The target was a DUF736 domain-containing protein from Alphaproteobacteria, possibly a single domain of it: MNIGTIQSNAQGHLSGSLATVMVAMTFALREVESRNEKAPRFEILTRNTGGAFVQIGALWEKASLESGECYLQGRIDDPSLTRPLPITAFKQNDGSYNVVWSRPRARQRVDAFAPAGQA

The starting binder was a nanobody, numbered here sequentially rather than by an antibody scheme: EVQLVESGGGVVQPGGSLRLSCAASGFNIRFAATYWYRQAAGIERELIASIFGREGPYYVDSVKGRFTISRDNSENTMYLQMNSLRAEDTGLYYCAADRSNPGTGRQDKYWGQGTLVTVSS

Predicted starting complex, target first:
């Protein structure tokens, strides 16, 4: 389900918003300076009630195995949340992103019962 | 090495103006959340302004409308324009910056040494 958006300004800075039943917030993305391939593409910052920025998550760039299209994936977490909020962001034609959430699937035991050697 | 160096503090009369500068080295302020704090005698250090990205700047109520935080990314410098200064604005002013630390999940905050502003007649 769509729960928010990410947009850019003329300076190339990314910011966005999320809205769920329990969460209404804005955030900014900080591009990560690291050249480490395992590092996230962005860190997710929000301004707390005292005006300071706090990091509440990160986004990694991923590629779809089916289409090769790039998207962003990560999660938001904070001690005020009962559980982490996983998010995925898909780029739109206008350069913005739609932020989506899906209910996690239960882990399947396919590998426990999969016959050896099947393709 | 990361350094933040404040300048522009001094003595000014009430109603006067000062512009503080904070020059950054060892990192690019474009990728950092940046802040001004002040500390008056007998008071804890107080966040007075912050800025990052597309969102507009934050100001504590006591300076809103009088102070303006800004950045010049090409000069790797941030500023605090202080107008309509009052005696209660007297104190040490610190710039600070957070930069990413993806290896630890912590943000490393760096501080300048402070610049003194004295507002007195």
């Amino acid at each position: 389900m769509n729960i928010g958006t990410i947009q850019s300004n003329a300076q190339g800075h990314l910011s966005g918003s999320l809205a769920t039943v329990m969460v209404a917030m804005t955030f900014a993305l900080r591009e990560v300076e690291s050249r480490n391939e395992k590092a996230p593409r962005f860190e997710i910052l929000t301004r707390n009630t005292g005006g300071a920025f706090v990091q509440i998550g990160a986004l990694w760039e991923k590629a779809s195995l089916e289409s090769g299209e790039c998207y962003l994936q990560g999660r938001i977490d904070d001690p005020s949340l009962t559980r982490p909020l996983p998010i995925t962001a898909f780029k739109q034609n206008d350069g913005s992103y739609n932020v989506v959430w899906s209910r996690p699937r239960a882990r399947q035991r396919v590998d426990a019962f999969a016959p050896a050697g099947q393709a | 090495e990361v350094q933040l160096v404040e300048s522009g503090g001094g003595v000014v009369q009430p109603g006067g103006s000062l512009r503080l500068s904070c020059a950054a080295s060892g990192f690019n302020i474009r990728f950092a959340a940046t802040y001004w704090y002040r500390q008056a005698a007998g008071i804890e250090r107080e966040l007075i302004a912050s800025i990052f990205g597309r969102e507009g700047p934050y100001y504590v109520d006591s300076v809103k409308g009088r102070f303006t935080i800004s950045r010049d990314n090409s000069e790797n410098t941030m500023y605090l324009q202080m107008n309509s200064l009052r005696a209660e604005d007297t104190g040490l002013y610190y710039c600070a910056a957070d930069r990413s630390n993806p290896g630890t999940g912590r943000q490393d905050k760096y501080w300048g040494q402070g610049t003194l502003v004295t507002v007195s007649s």

The site spanned target strands bearing A28, R30, L45, R47 and F53, plus nearby loops. All structures and binding changes were computed from predicted interfaces rather than measured.

## Candidate 1

The substitution was S to V at position 50 in CDR2, where serine hydrogen-bonded to the target's R47 and G51 backbone. For this variant, predicted affinity declined. It could not be placed confidently, perhaps because valine is branched and lacks a hydroxyl.

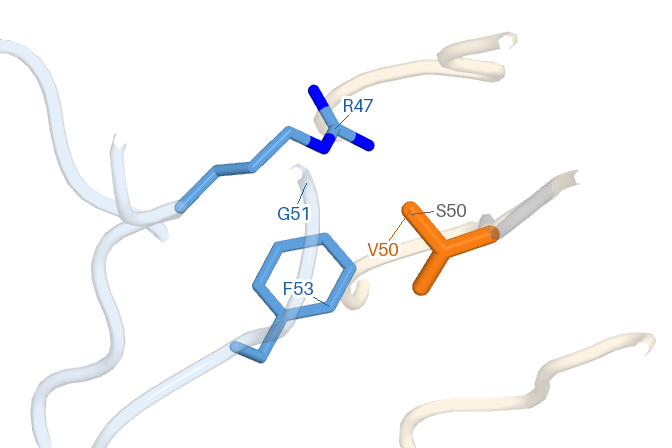
S50V overlaid on the earlier pose near target R47, G51 and F53, with the old side chain gray, the new orange and target residues blue. Each close-up shows one of several predicted models, with close polar atoms joined by dashes; the text follows the consensus of the predictions, so the two can differ.

## Candidate 2

G to W at position 56 came with G to F at 105 in CDR3. G56's backbone hydrogen-bonded to target R47, while G105 had no steady contact. Binding-wise, the variant was predicted to be improved, and it became the current lead. W56 kept that bond and covered target T26, F27, A28 and F53. F105 found no steady partner, so surface buried by the tryptophan was a plausible but unisolated cause.

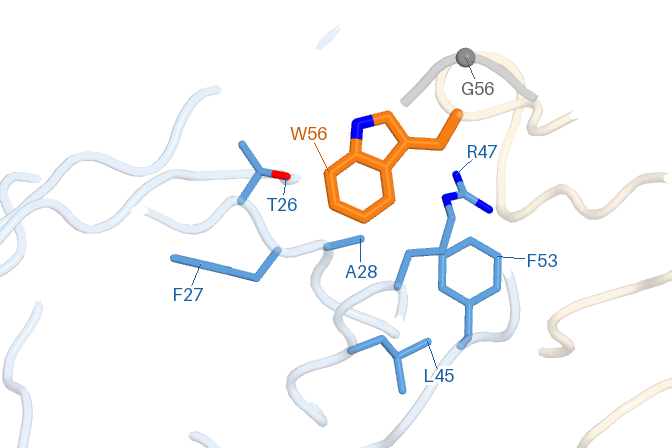
G56W with target T26, F27, A28, R47 and F53.

## Candidate 3

S to W at position 50 accompanied S to Q at 100, replacing serines that hydrogen-bonded to target R47 and G51, and to target E43, respectively. This binder was a far weaker predicted hit than the current lead. No reliable pose emerged, possibly for lack of room at 50.

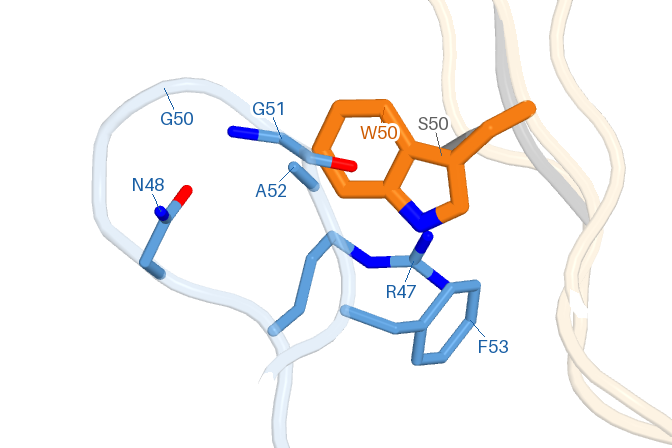
S50W overlaid on the earlier pose near target R47, G51 and F53.

## Candidate 4

F to A at position 31 in CDR1 joined E to S at 55. F31 had rested against target E31 and E33, and E55 against target N9. With these substitutions, recognition was expected to deteriorate. A31 only grazed target R30 and E33, while S55 hydrogen-bonded to target N9, which may not have repaid the lost packing.

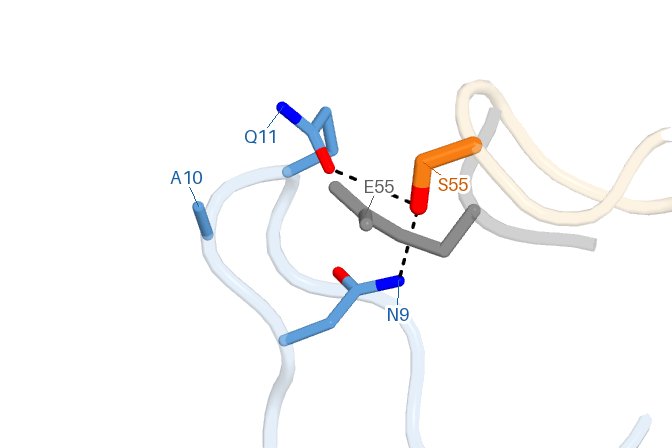
E55S with target N9, A10 and Q11.

## Candidate 5

S to V at position 50 returned, with I to F at 51 and R to Q at 99. Besides S50's hydrogen bonds, I51 had brushed target F53, and R99 target R30. Modelled binding fell far below the current lead's, with no dependable pose. Valine had already fared poorly alone, and its companions may have compounded that.

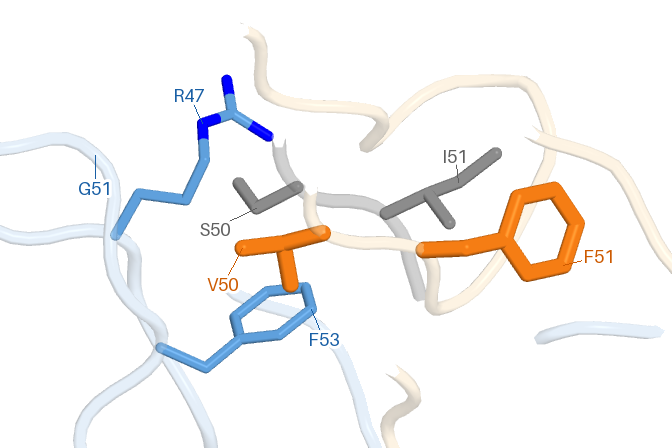
S50V and I51F with target R47, G51 and F53.

## Candidate 6

G to T at position 53 and R to Y at 99 replaced residues lightly touching target H13 and R30, respectively. For this variant, computed affinity declined steeply. Its placement was uncertain, but CDR2 may have needed glycine's flexibility.

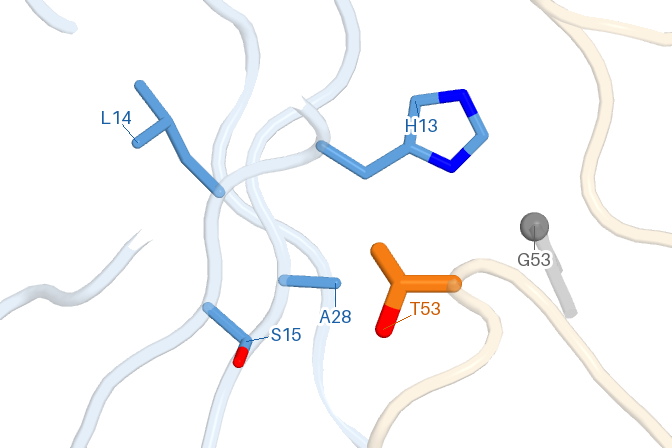
G53T with target H13, L14, S15 and A28.

## Candidate 7

This combined Y to M at position 35, S to N at 50 and P to Y at 57. Y35 had packed against target A52 and F53 and hydrogen-bonded to the latter's backbone. S50 had its usual bonds, and P57 skimmed target R47. Predicted binding was severely impaired. No trustworthy pose resulted, perhaps because both the Y35 and S50 hydroxyls were gone.

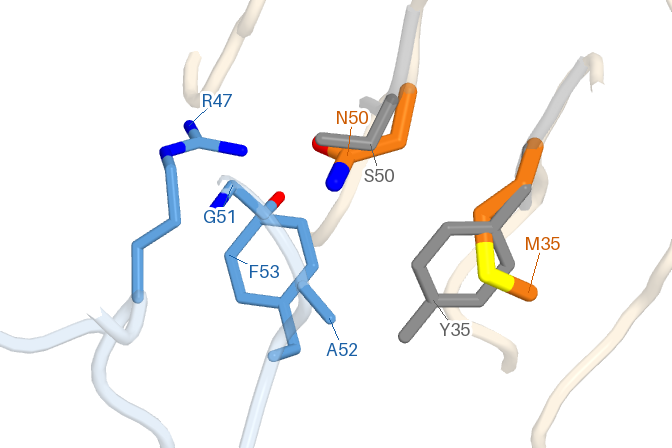
S50N and Y35M overlaid on the earlier pose near target R47, G51, A52 and F53.

## Candidate 8

S to T at position 100 altered a CDR3 residue hydrogen-bonded to target E43. This binder was a stronger predicted hit and became the current lead. T100 bonded to both R30 and E43 of the target, whose E33 gained a salt bridge from binder R99 and packing from P102. Threonine's extra methyl may have steadied the loop while preserving the hydroxyl.

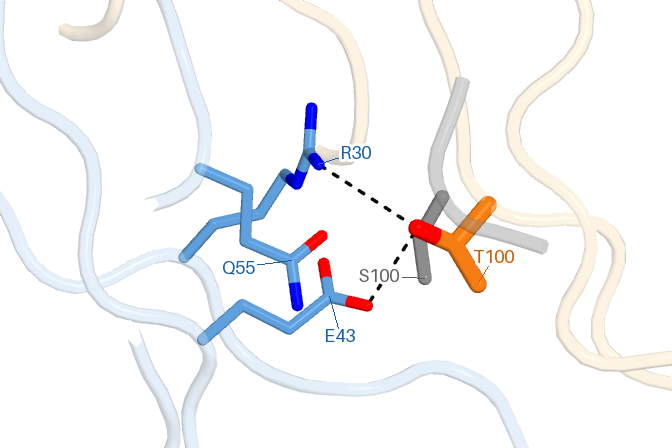
S100T with target R30, E43 and Q55.

## Candidate 9

E to Q at position 55 came with P to T at 102. E55 had packed against and hydrogen-bonded to target N9, and P102 lay against target E33. With both made, recognition was expected to deteriorate sharply. The pose was unresolved, leaving lost charge and lost proline rigidity as possible causes.

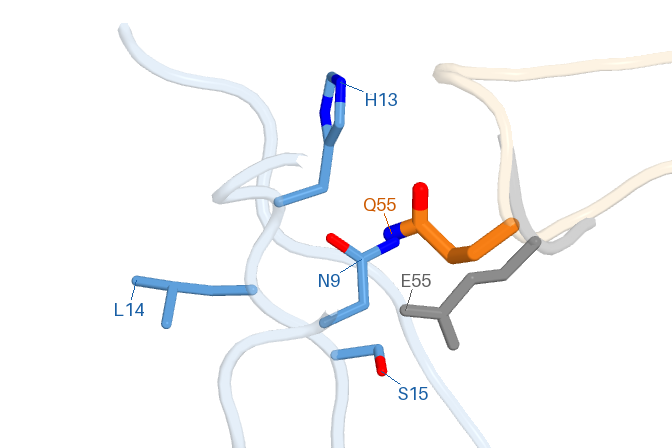
E55Q with target N9, H13, L14 and S15.

## Candidate 10

E to D at position 55 shortened the partner of target N9, and T to G at 104 replaced a residue without steady contacts. Modelled binding greatly underperformed the current lead, and no convincing pose appeared. Aspartate kept the charge, so reach may have mattered, though the glycine's share was unknown.

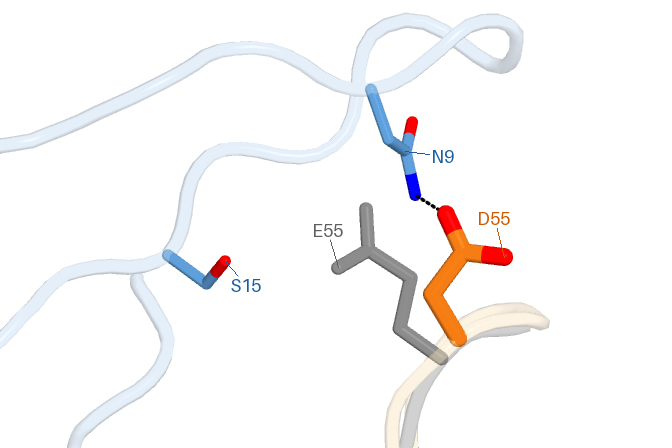
E55D with target N9 and S15.

## Candidate 11

F to V at position 52 replaced a ring lying against target A28, L29, R30, L45 and F53. For this variant, predicted affinity declined. Valine no longer reached target A28 or L29, and binder S50 lost its bond to target R47. The smaller side chain probably underfilled this largely hydrophobic patch.

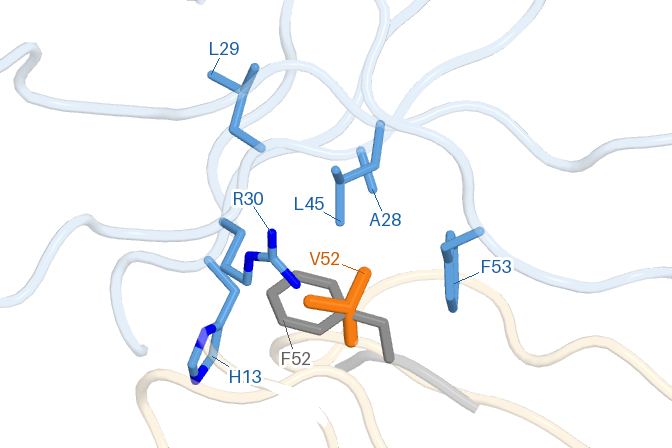
F52V with target A28, L29, R30, L45 and F53.

## Candidate 12

S to D at position 50, F to L at 52 and R to Y at 99 altered the hydrogen-bonding serine, that same ring and the salt bridge to target E33. Binding-wise, the variant was modelled as greatly impaired. Without a credible pose, the cause could not be assigned.

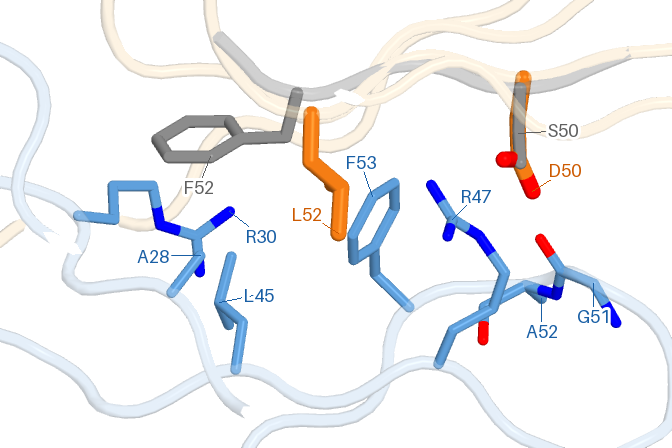
F52L and S50D overlaid on the earlier pose near target A28, L45, R47 and F53.

## Candidate 13

R to K at position 54, E to R at 55 and Q to H at 107 came together. On the target, R54 had touched Q11, E55 had bonded to N9, and Q107 had grazed R30 and Q55. This binder was a much weaker predicted hit than the current lead. It could not be positioned reliably, with charge reversal at 55 one possible reason.

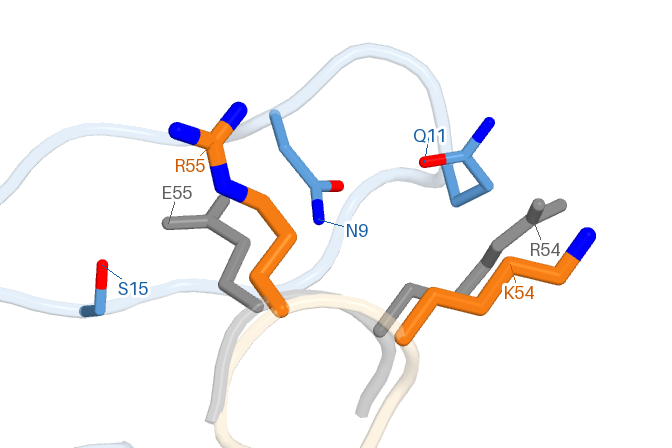
E55R and R54K with target N9, Q11 and S15.

## Candidate 14

F to R at position 31 accompanied W to R at 56. F31 had contacted target E31 and E33, and W56 target T26, F27, A28, R47 and F53. With both arginines, recognition was expected to deteriorate greatly. The pose was uncertain, but a positive charge replacing a ring beside target R47 was plausibly unfavorable.

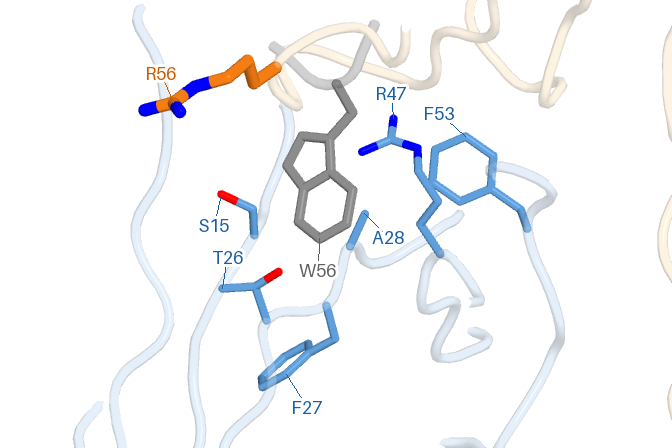
W56R with target T26, F27, A28, R47 and F53.

## Candidate 15

R to S at position 54 joined Y to W at 58 and G to D at 103. R54 had leaned on target Q11 and Y58 on target R47, G50 and G51, while G103 lacked steady contacts. In predicted binding, the variant outperformed the current lead and replaced it. W58 kept the same partners, S54 brushed target N9, D103 stayed free, and W56 lost packing against target F27 and F53. These contacts did not explain the gain.

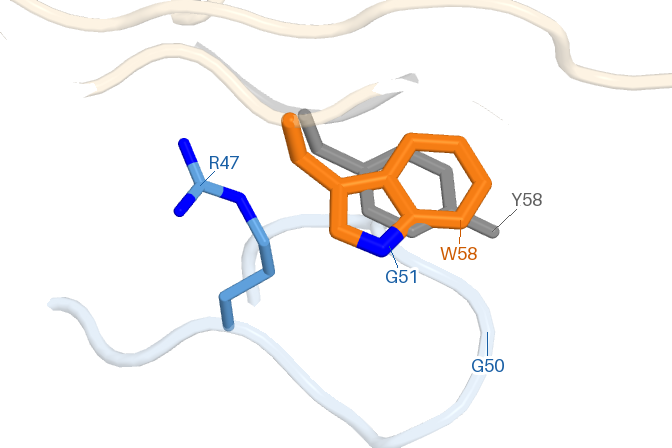
Y58W with target R47, G50 and G51.

## Candidate 16

This combined Y to W at position 35, P to Y at 57 and F to L at 105. On the target, Y35 had held A52 and F53, P57 had skimmed R47, and F105 by then touched S34. Computed affinity declined steeply. W35 kept only its packing against target F53, Y57 still skimmed target R47, and L105 met target A39. S50 and W56 gained packing, though S50 lost its bond to target R47. Losing tyrosine's hydrogen bond to the target backbone may have contributed.

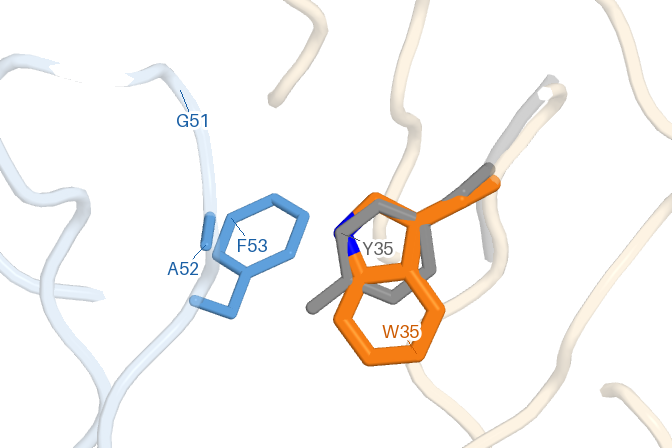
Y35W with target G51, A52 and F53.

## Candidate 17

F to N at position 31 came with P to I at 57 and T to G at 104. F31 had lain against target E31 and E33, P57 had grazed target R47, and T104 had no steady partner. Predicted binding was improved, making this the current lead.

N31 hydrogen-bonded to target E33, while I57 and G104 made only faint contacts. Binder S54, E55 and W56 gained hydrogen bonds to target H13, N9 and S15, respectively. The target's R47 lost its bond from S50, and its E33 lost the R99 salt bridge and P102 packing. An amide may have suited this acidic loop, but no substitution was isolated.

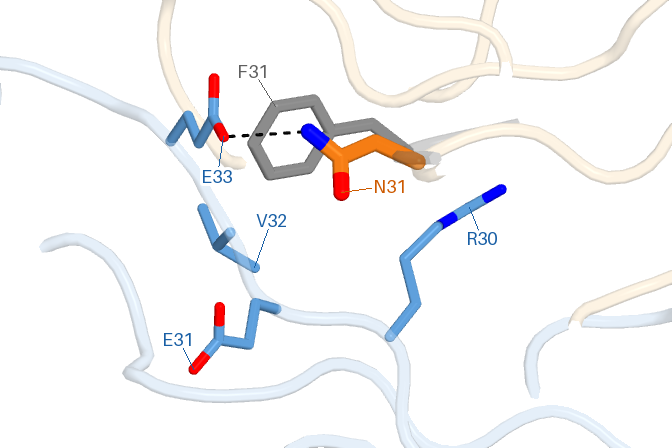
F31N with target R30, E31, V32 and E33.

## What the predictions favored

Candidate 17 was the overall best, with a confidently modelled interface and far better predicted binding than the start. It carried the substitutions of candidates 2, 8, 15 and 17: EVQLVESGGGVVQPGGSLRLSCAASGFNIRNAATYWYRQAAGIERELIASIFGSEWIWYVDSVKGRFTISRDNSENTMYLQMNSLRAEDTGLYYCAADRTNPDGFRQDKYWGQGTLVTVSS

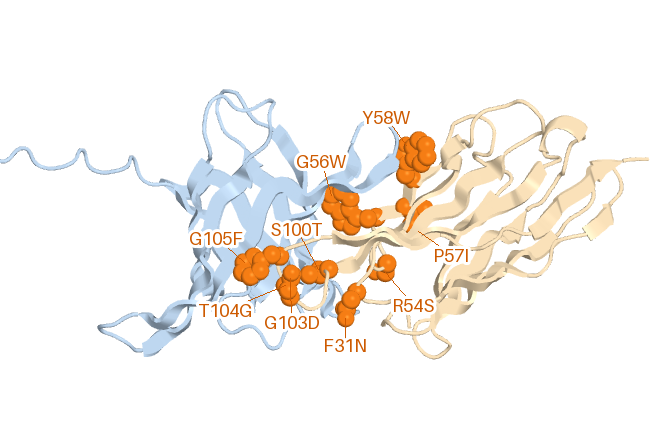
The final complex, with the target pale blue, the binder pale orange and side chains differing from the start as orange spheres.

The predictions favored aromatic binder residues over the target's strands: Y35, F52 and W56 around target F53, and W58 against target R47, G50 and G51. Around these they favored hydrogen-bonding side chains, with S50 reaching the target's G51 backbone, N31 its E33, E55 its N9, and T100 its E43. Only T100's benefit was shown by a lone substitution.

They disfavored anything tried in place of the small serine at 50, and smaller aliphatic residues at 52. Replacing binder Y35, G53 or E55, or putting arginine at 56, also looked best avoided, although those substitutions were only tested alongside others.